Substitutions in a minibinder against UPF0102 protein FMG_0533

The target is UPF0102 protein FMG_0533, from Bacillota.

Target sequence: MKMEKNRGKFAEDYACEYLTEKGYEIIDRNYSERIGELDIVCTYENFLVIVEVKARVDDKFGAPSDFVTSGKQDRIRKTTEIYIDKHDLYDYQPRFDVIEIYLDNFKLNHYIDAF

Starting binder sequence: GLTAEERERAIAFRIVVRLALAGDPSLRERIRRWGRLLAAVVDDKRANFEAFRDIDREVLARLEPLATTERQKRALKVFKRQSGEFLRELEAQL

Folding the sequences together gives this model.
């Protein structure tokens, strides 16, 4: 349903500004290929950083390990390879982060190199 | 990548949340309730639409006099447009 995308959209907006404040350069959002999707694509120093954003309601639920399944991690890695090929970004080292945002208190956790 | 509008939209939401969180305790509670109702309305539009609309209007009204810098005023304008578009989309799906 498109409504779940809208909750994620506010969370992605929040994450993008956080990343910008921390010195990241946002270069793409919601990049799609047949095999997978990338929420936020940014650069930081020599890293190409792919950020998966998870919007949560209550910090009493969920474990961090449940954010991105191994299958989704594989799809994100493969989609990133395509992105690198298409944009000639071979000089960057890929890095896969997770940002978790709690909508009920706006706490943000940034898990660098999460997978 | 991002267009100037997409970048401005991303910046606006966090600026607005931070402005509300810097406010008095009542306003801080209201922005937290806004976030809870945003999540709830996604789960059940019919049950939560009016509550979310009401808290959104209240938060915007409370923030209007607090936005004193041009950056804050612009962010509030952008956020108001975005939440209005979201509310119209929700209402159309009821």
């Amino acid at each position: 349903m498109k409504m779940e995308k809208n909750r994620g959209k506010f969370a992605e907006d929040y994450a993008c500004e956080y990343l910008t404040e921390k010195g990241y350069e946002i270069i793409d959002r919601n990049y799609s290929e047949r095999i997978g999707e990338l929420d936020i694509v940014c650069t930081y120093e020599n890293f190409l950083v792919i950020v998966e954003v998870k919007a949560r309601v209550d910090d009493k639920f969920g474990a961090p390990s449940d954010f991105v399944t191994s299958g989704k991690q594989d799809r994100i890695r493969k989609t990133t390879e395509i992105y690198i090929d298409k944009h000639d970004l071979y000089d960057y080292q890929p890095r896969f982060d997770v940002i978790e945002i709690y909508l009920d208190n706006f706490k943000l956790n940034h898990y660098i190199d999460a997978f | 990548g991002l267009t100037a509008e997409e970048r401005e939209r991303a910046i606006a939401f966090r600026i607005v949340v931070r402005l509300a969180l810097a406010g008095d305790p009542s306003l801080r509670e209201r922005i937290r309730r806004w976030g809870r109702l945003l999540a709830a309305v996604v789960d059940d539009k019919r049950a939560n639409f009016e509550a979310f609309r009401d808290i959104d209007r209240e938060v915007l009204a409370r923030l209007e006099p607090l936005a004193t810098t041009e950056r804050q005023k612009r962010a509030l304008k952008v956020f108001k447009r975005q939440s209005g578009e979201f509310l119209r989309e929700l209402e159309a799906q009821l």

All structures and outcomes here are computed predictions rather than measurements, and real binding may differ.

1. Following R32E, predicted affinity for the target is maintained, with the starting design as reference. The substitution reverses a charge in the binder's second helix, where the new glutamate only grazes target L103, D104, N105 and F106. The starting design cannot be placed on the target with confidence, so there are no old contacts to compare. It remains the current lead.

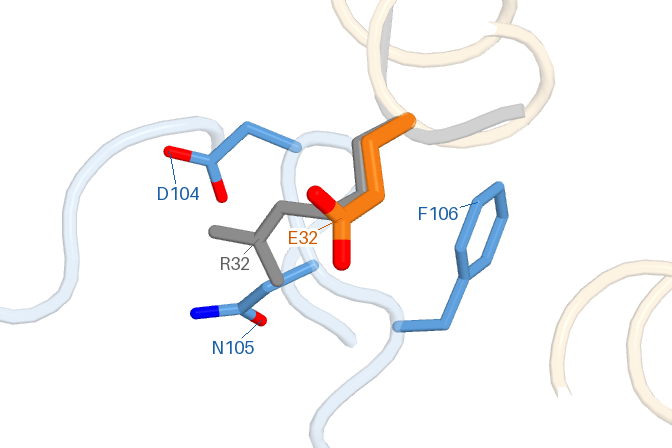
R32E beside target D104, N105 and F106, with the old side chain in gray, the new one in orange and target residues in blue. Only one of the repeated predictions is pictured each time, with dashes for its possible hydrogen bonds; the description keeps to bonds found in a majority of the models.

2. With I11A, predicted affinity rises sharply. The alanine, in the binder's first helix, makes only glancing contact with target E17, too little to explain the gain. One inference is that the bulkier, branched isoleucine keeps this helix from settling against the target, although the uncertain starting arrangement leaves that open. I11A is carried forward in the current lead.

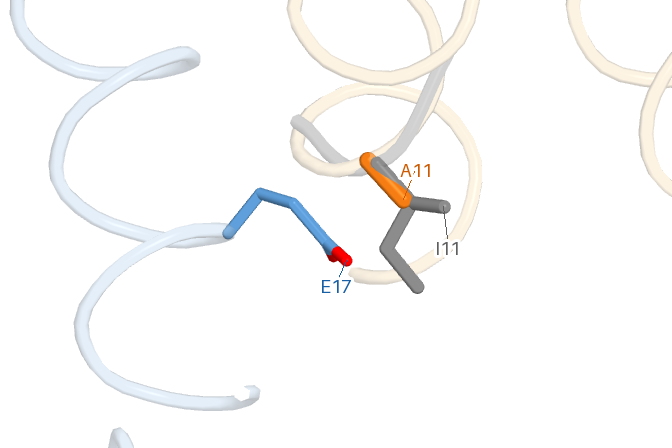
I11A beside target E17.

3. The next substitution is F13Y, and predicted affinity worsens. The phenylalanine, in the binder's first helix, sits among target aromatics F10, Y14 and F106. Tyrosine keeps F10 but trades the others for target D13, which suggests that its polar hydroxyl suits the aromatic patch poorly. Binder F86 also leaves target F10, and new contacts from binder A11, W34 and L90, to target E17, F106 and M3 respectively, do not compensate. The phenylalanine stays.

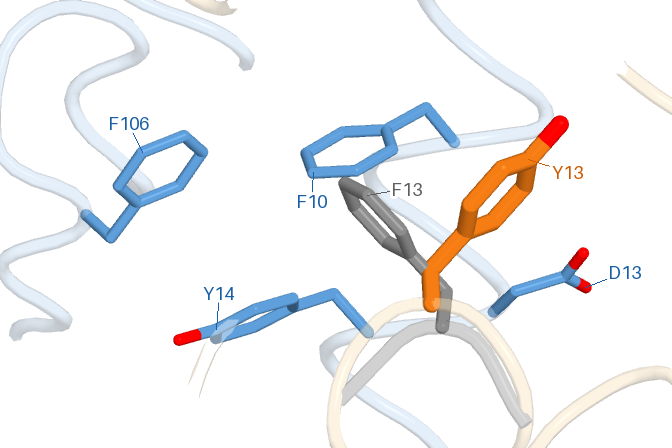
F13Y with target F10, D13, Y14 and F106.

4. Here is what L2Y is predicted to do: it raises affinity. In the loop at the binder's N-terminus, leucine lies against target strand residues I26, D28 and R29. Tyrosine keeps I26 and R29 and reaches target C16 and I27, so its broad ring plausibly covers this surface better. The backbone of binder G1 gains a hydrogen bond to target D28, while binder R14 gains one to target Y14 and rests against target E21. Binder F13 and R32 lose touch with target F106 and N105 respectively, and binder R71 loses its salt bridge to target E17. L2Y joins I11A in the current lead.

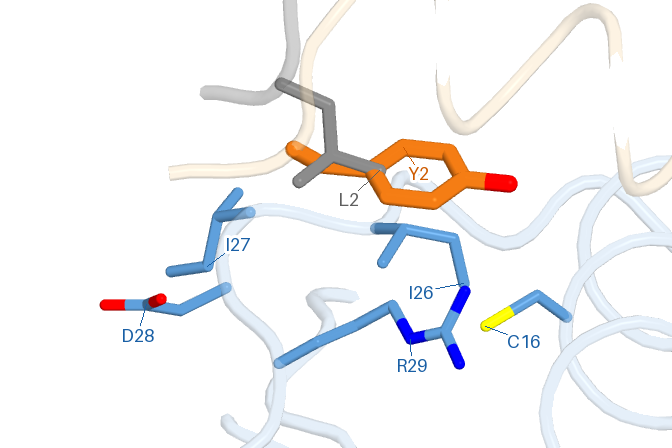
L2Y with target C16, I26, I27, D28 and R29.

5. After A39E, the binder is expected to lose affinity relative to the current lead. Both side chains reach from the second helix to target V57, so the contacts do not explain the loss. A possible reason is the cost of stripping water from a carboxylate beside a nonpolar side chain. The alanine stays.

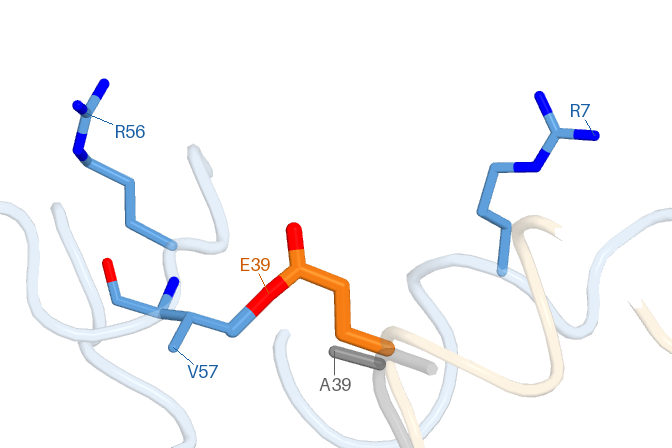
A39E with target R7, R56 and V57.

6. Following W34L, predicted affinity decreases greatly compared with the current lead. The tryptophan, in the binder's second helix, spans target F10 and F106, whereas leucine finds no lasting contact. Leucine is hydrophobic too, so the reach and flat face of the indole ring are probably what matter. Binder A39 gains a backbone hydrogen bond to target R7 and a contact with target L103, without making up the difference. The tryptophan is kept.

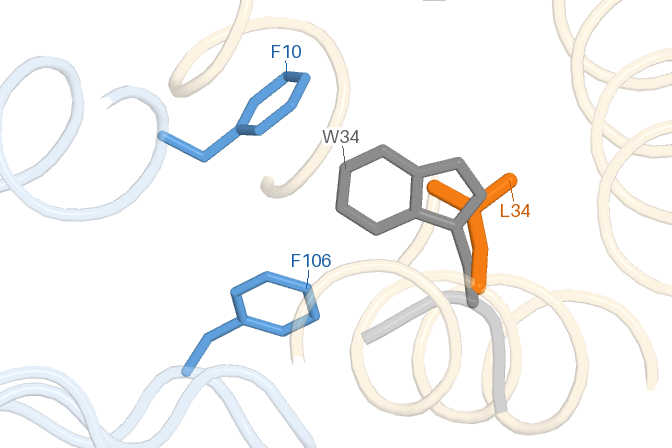
W34L with target F10 and F106.

7. With R14L, modelled affinity stays about where it was. The arginine, in the first helix, lies along target Y14, E17, Y18 and E21, with a hydrogen bond to Y14 and a salt bridge to E21. Leucine retains only the packing against Y14 and E17, and binder V17 loses contact with target Y14. The arginine's polar bonds seem to bring little net benefit, as is common where water competes for them. The current lead is unchanged.

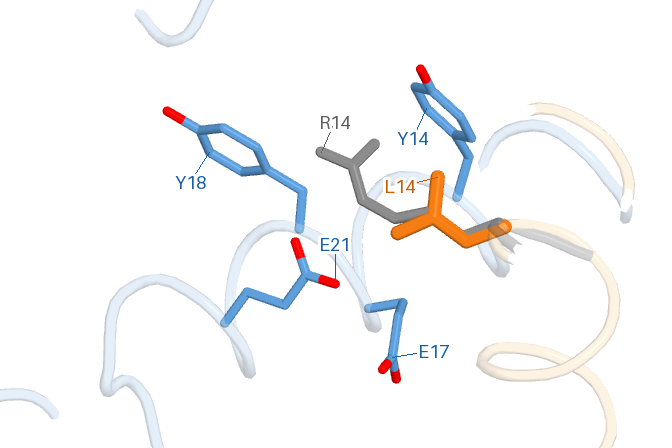
R14L with target Y14, E17, Y18 and E21.

8. This round tests R7L, and predicted affinity is much worse. The arginine, early in the first helix, only brushes target E17, T20 and I26, while leucine settles against I26. Elsewhere, binder Y2 loses target C16, and binder R14 loses its hydrogen bond to target Y14 and its packing against target E21. The closer local contact may come at the price of shifting the surrounding interface. The substitution is dropped.

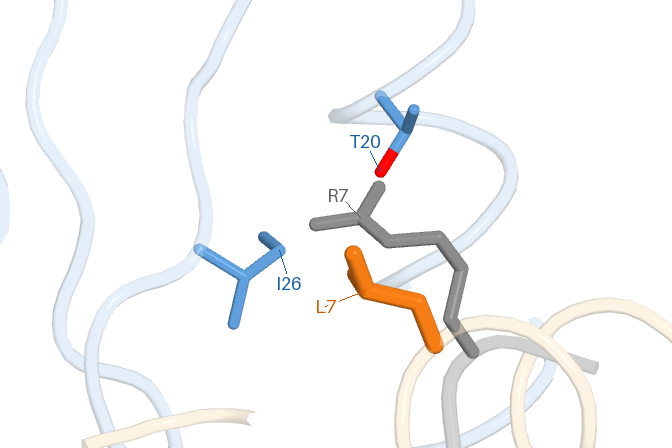
R7L with target T20 and I26.

9. Here is what R14A does to this binder: it raises predicted affinity. Alanine still meets target Y14 and E17, but gives up the arginine's hydrogen bond, its salt bridge and its reach to target Y18 and E21. Leucine touches the same residues as alanine and only breaks even, so removing the charge seems insufficient. A small side chain that favors helix formation may let the first helix sit more comfortably. R14A joins L2Y and I11A in the current lead.

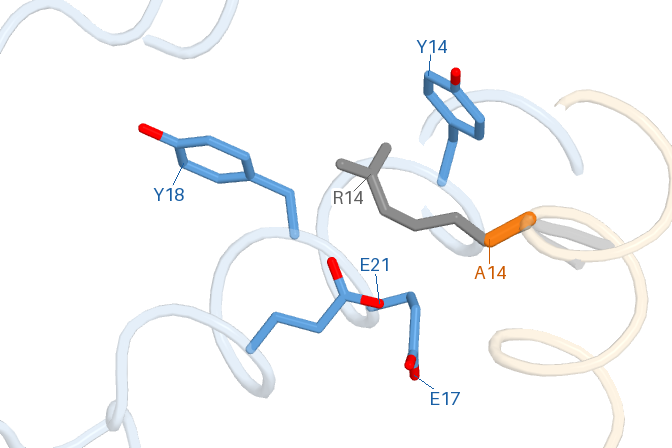
R14A with target Y14, E17, Y18 and E21.

10. After A39G, the binder is expected to roughly match the current lead in affinity. Removing the methyl group that rests on target V57 leaves only faint contact with target R7 and V57. That packing appears to contribute little: the position tolerates losing its side chain, though it disfavors the larger, charged glutamate. The alanine is retained.

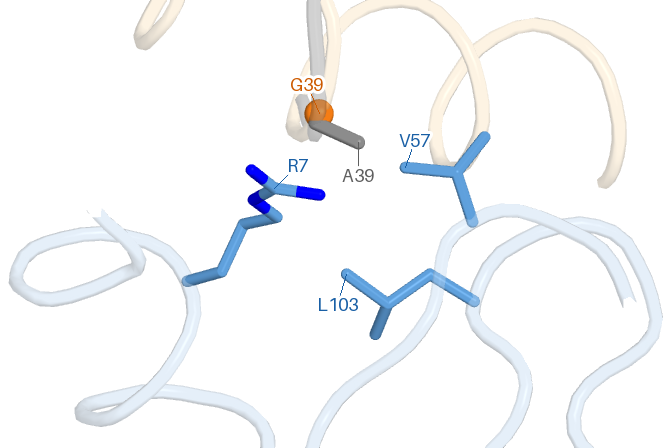
A39G with target R7, V57 and L103.

11. Following F13W, computed affinity decreases steeply from that of the current lead. In this lead the phenylalanine contacts target F10, Y14 and F106. Tryptophan forms a hydrogen bond to the backbone of F10 and lies against target D13, Y14 and F106, but binder W34 loses F106 and binder L38 loses target L103. The larger ring probably disturbs the packing of the second helix. Together with F13Y, this suggests a site closely fitted to phenylalanine, which stays.

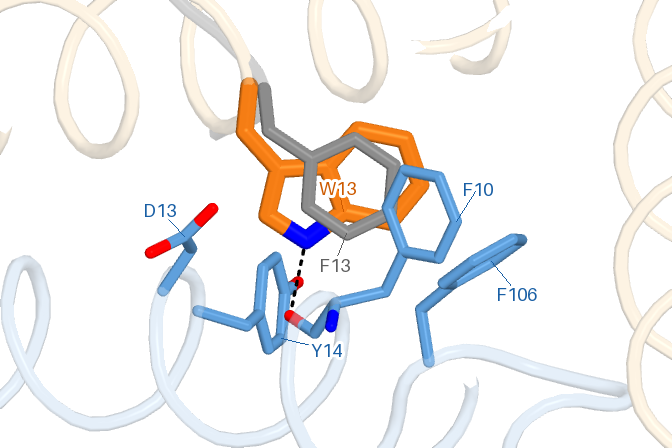
F13W with target F10, D13, Y14 and F106.

12. With R36N, predicted affinity holds about level. The arginine, in the second helix, leans on target D104, while the shorter asparagine only skims target V57 and D104. Binder R9 also moves out of range of the like-charged target K9. These changes may offset each other, or both may be minor. The substitution is not carried forward.

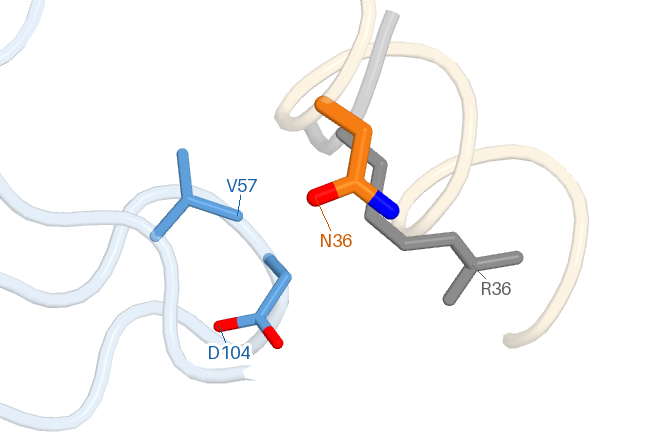
R36N with target V57 and D104.

13. Next comes E6G, and predicted affinity worsens. Glutamate and glycine alike scarcely reach target R29 from the first helix, so direct contact explains little. Glycine tends to destabilize helices and may loosen the segment leading to binder Y2, which loses its contact with target C16. A longer-range attraction to R29 could also be lost. The glutamate stays.

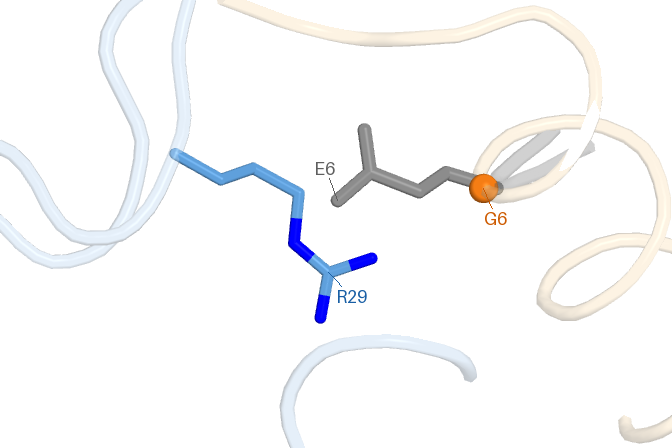
E6G beside target R29.

14. Here is the predicted effect of A10Y: it lowers affinity by a wide margin. The alanine, in the first helix, sits against target D13. Tyrosine extends further, to target C16, E17 and I26, and forms a hydrogen bond with target T20. However, binder Y2 exchanges target C16 for D28, binder G1 loses its backbone hydrogen bond to D28, and binder W34 loses target F106. A new salt bridge from binder R7 to target E25 does not rescue the design. The added ring appears to crowd binder Y2 and shift the interface, and the alanine is kept.

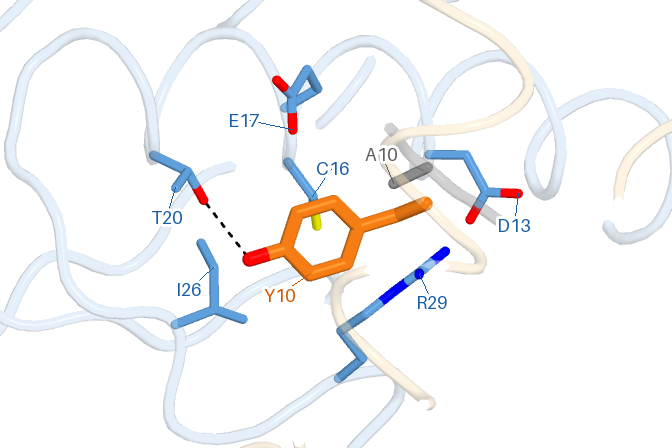
A10Y with target D13, C16, E17, T20, I26 and R29.

15. After Y2L, the binder is expected to show a loss in affinity relative to the current lead. The restored leucine returns to target I26, D28 and R29, giving up C16 and I27. The backbone hydrogen bond of binder G1 moves from target D28 to the backbone of I27, and binder F13 picks up target D13. This reversal agrees with round 4 and indicates that the tyrosine still helps with R14A present. The tyrosine remains.

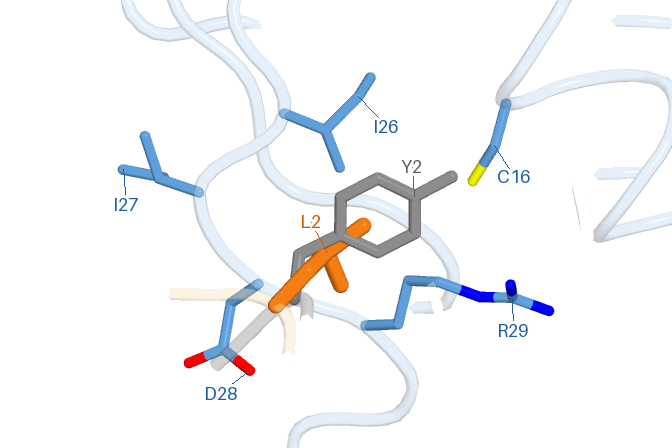
Y2L with target C16, I26, I27, D28 and R29.

16. Following R32H, predicted affinity is maintained near that of the current lead. Arginine rests against target loop residue D104. Histidine keeps that contact, adds a hydrogen bond to the D104 backbone and touches target N105, with no clear benefit. Since R32E also makes little difference in the starting design, this position seems permissive. The current lead keeps its arginine.

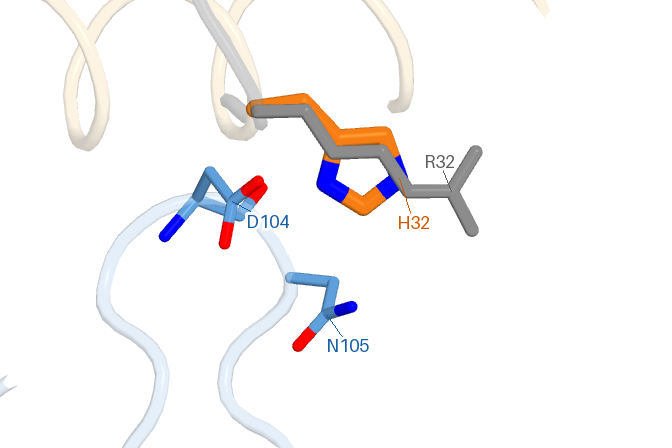
R32H with target D104 and N105.

17. With E89A, modelled affinity stays essentially where it was. The glutamate, in the binder's fourth helix, forms a hydrogen bond with target N6. Alanine cannot make that bond and touches target M1 instead. Either the new contact compensates or the bond is worth little. The substitution is not adopted.

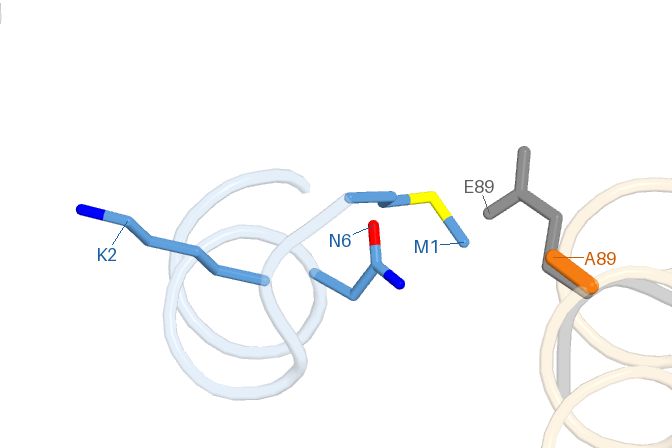
E89A with target M1, K2 and N6.

18. This round tests E89N, and predicted affinity is about the same. Asparagine loses the hydrogen bond to target N6 and makes no consistent contact in its place. With nothing replacing it, the likelier reading is that the bond is dispensable. The current lead is unchanged.

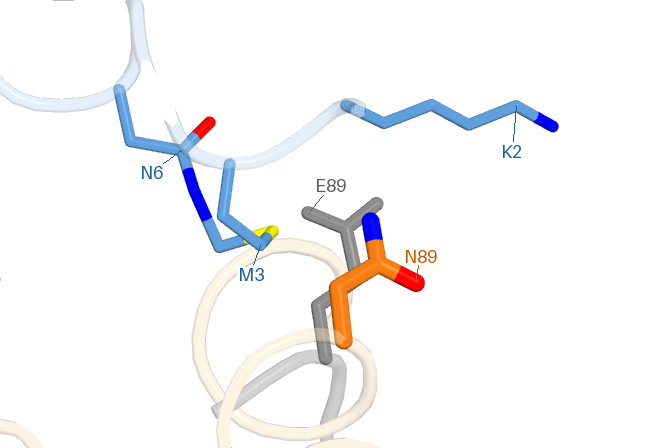
E89N with target K2, M3 and N6.

The best design overall carries L2Y, I11A and R14A. It is predicted to bind far better than the starting design, and its interface is modelled with confidence.

Final binder sequence: GYTAEERERAAAFAIVVRLALAGDPSLRERIRRWGRLLAAVVDDKRANFEAFRDIDREVLARLEPLATTERQKRALKVFKRQSGEFLRELEAQL

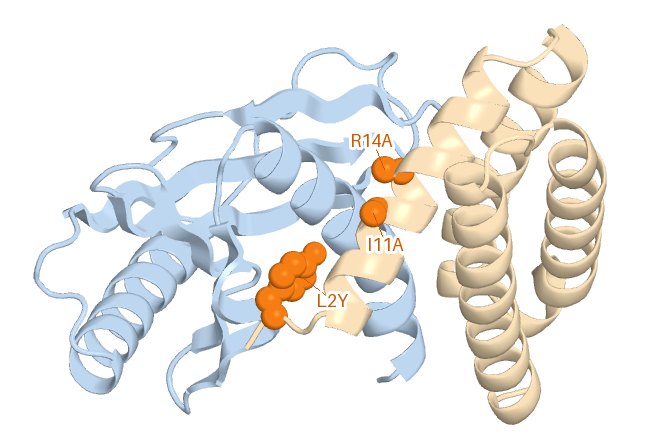
The whole final complex, with the target in pale blue, the binder in pale orange and the side chains that differ from the start as orange spheres.

The predictions favor a binder that fits closely around the aromatic patch of target F10, Y14 and F106. Binder position 13 does best with phenylalanine, ahead of tyrosine and far ahead of tryptophan, while position 34 strongly prefers tryptophan to leucine. Binder V17, I31, L38, F79, Q82 and F86 also contact this patch, though no substitution tests them. Toward the target's strand, the predictions favor tyrosine at binder position 2, covering target C16, I26, I27 and R29.

Along the target helix bearing D13, Y14 and E17, the predictions favor small side chains, with alanine at binder positions 10, 11 and 14. They also favor keeping binder E6 and R7 over glycine and leucine respectively, despite their slight direct contact. Binder positions 32, 36 and 89 tolerate the replacements tried, and position 39 accepts alanine or glycine but disfavors glutamate. Above all, the predictions argue against adding bulk to the contact face of the first helix, where a new hydrogen bond or a wider reach can cost the packing of neighboring residues.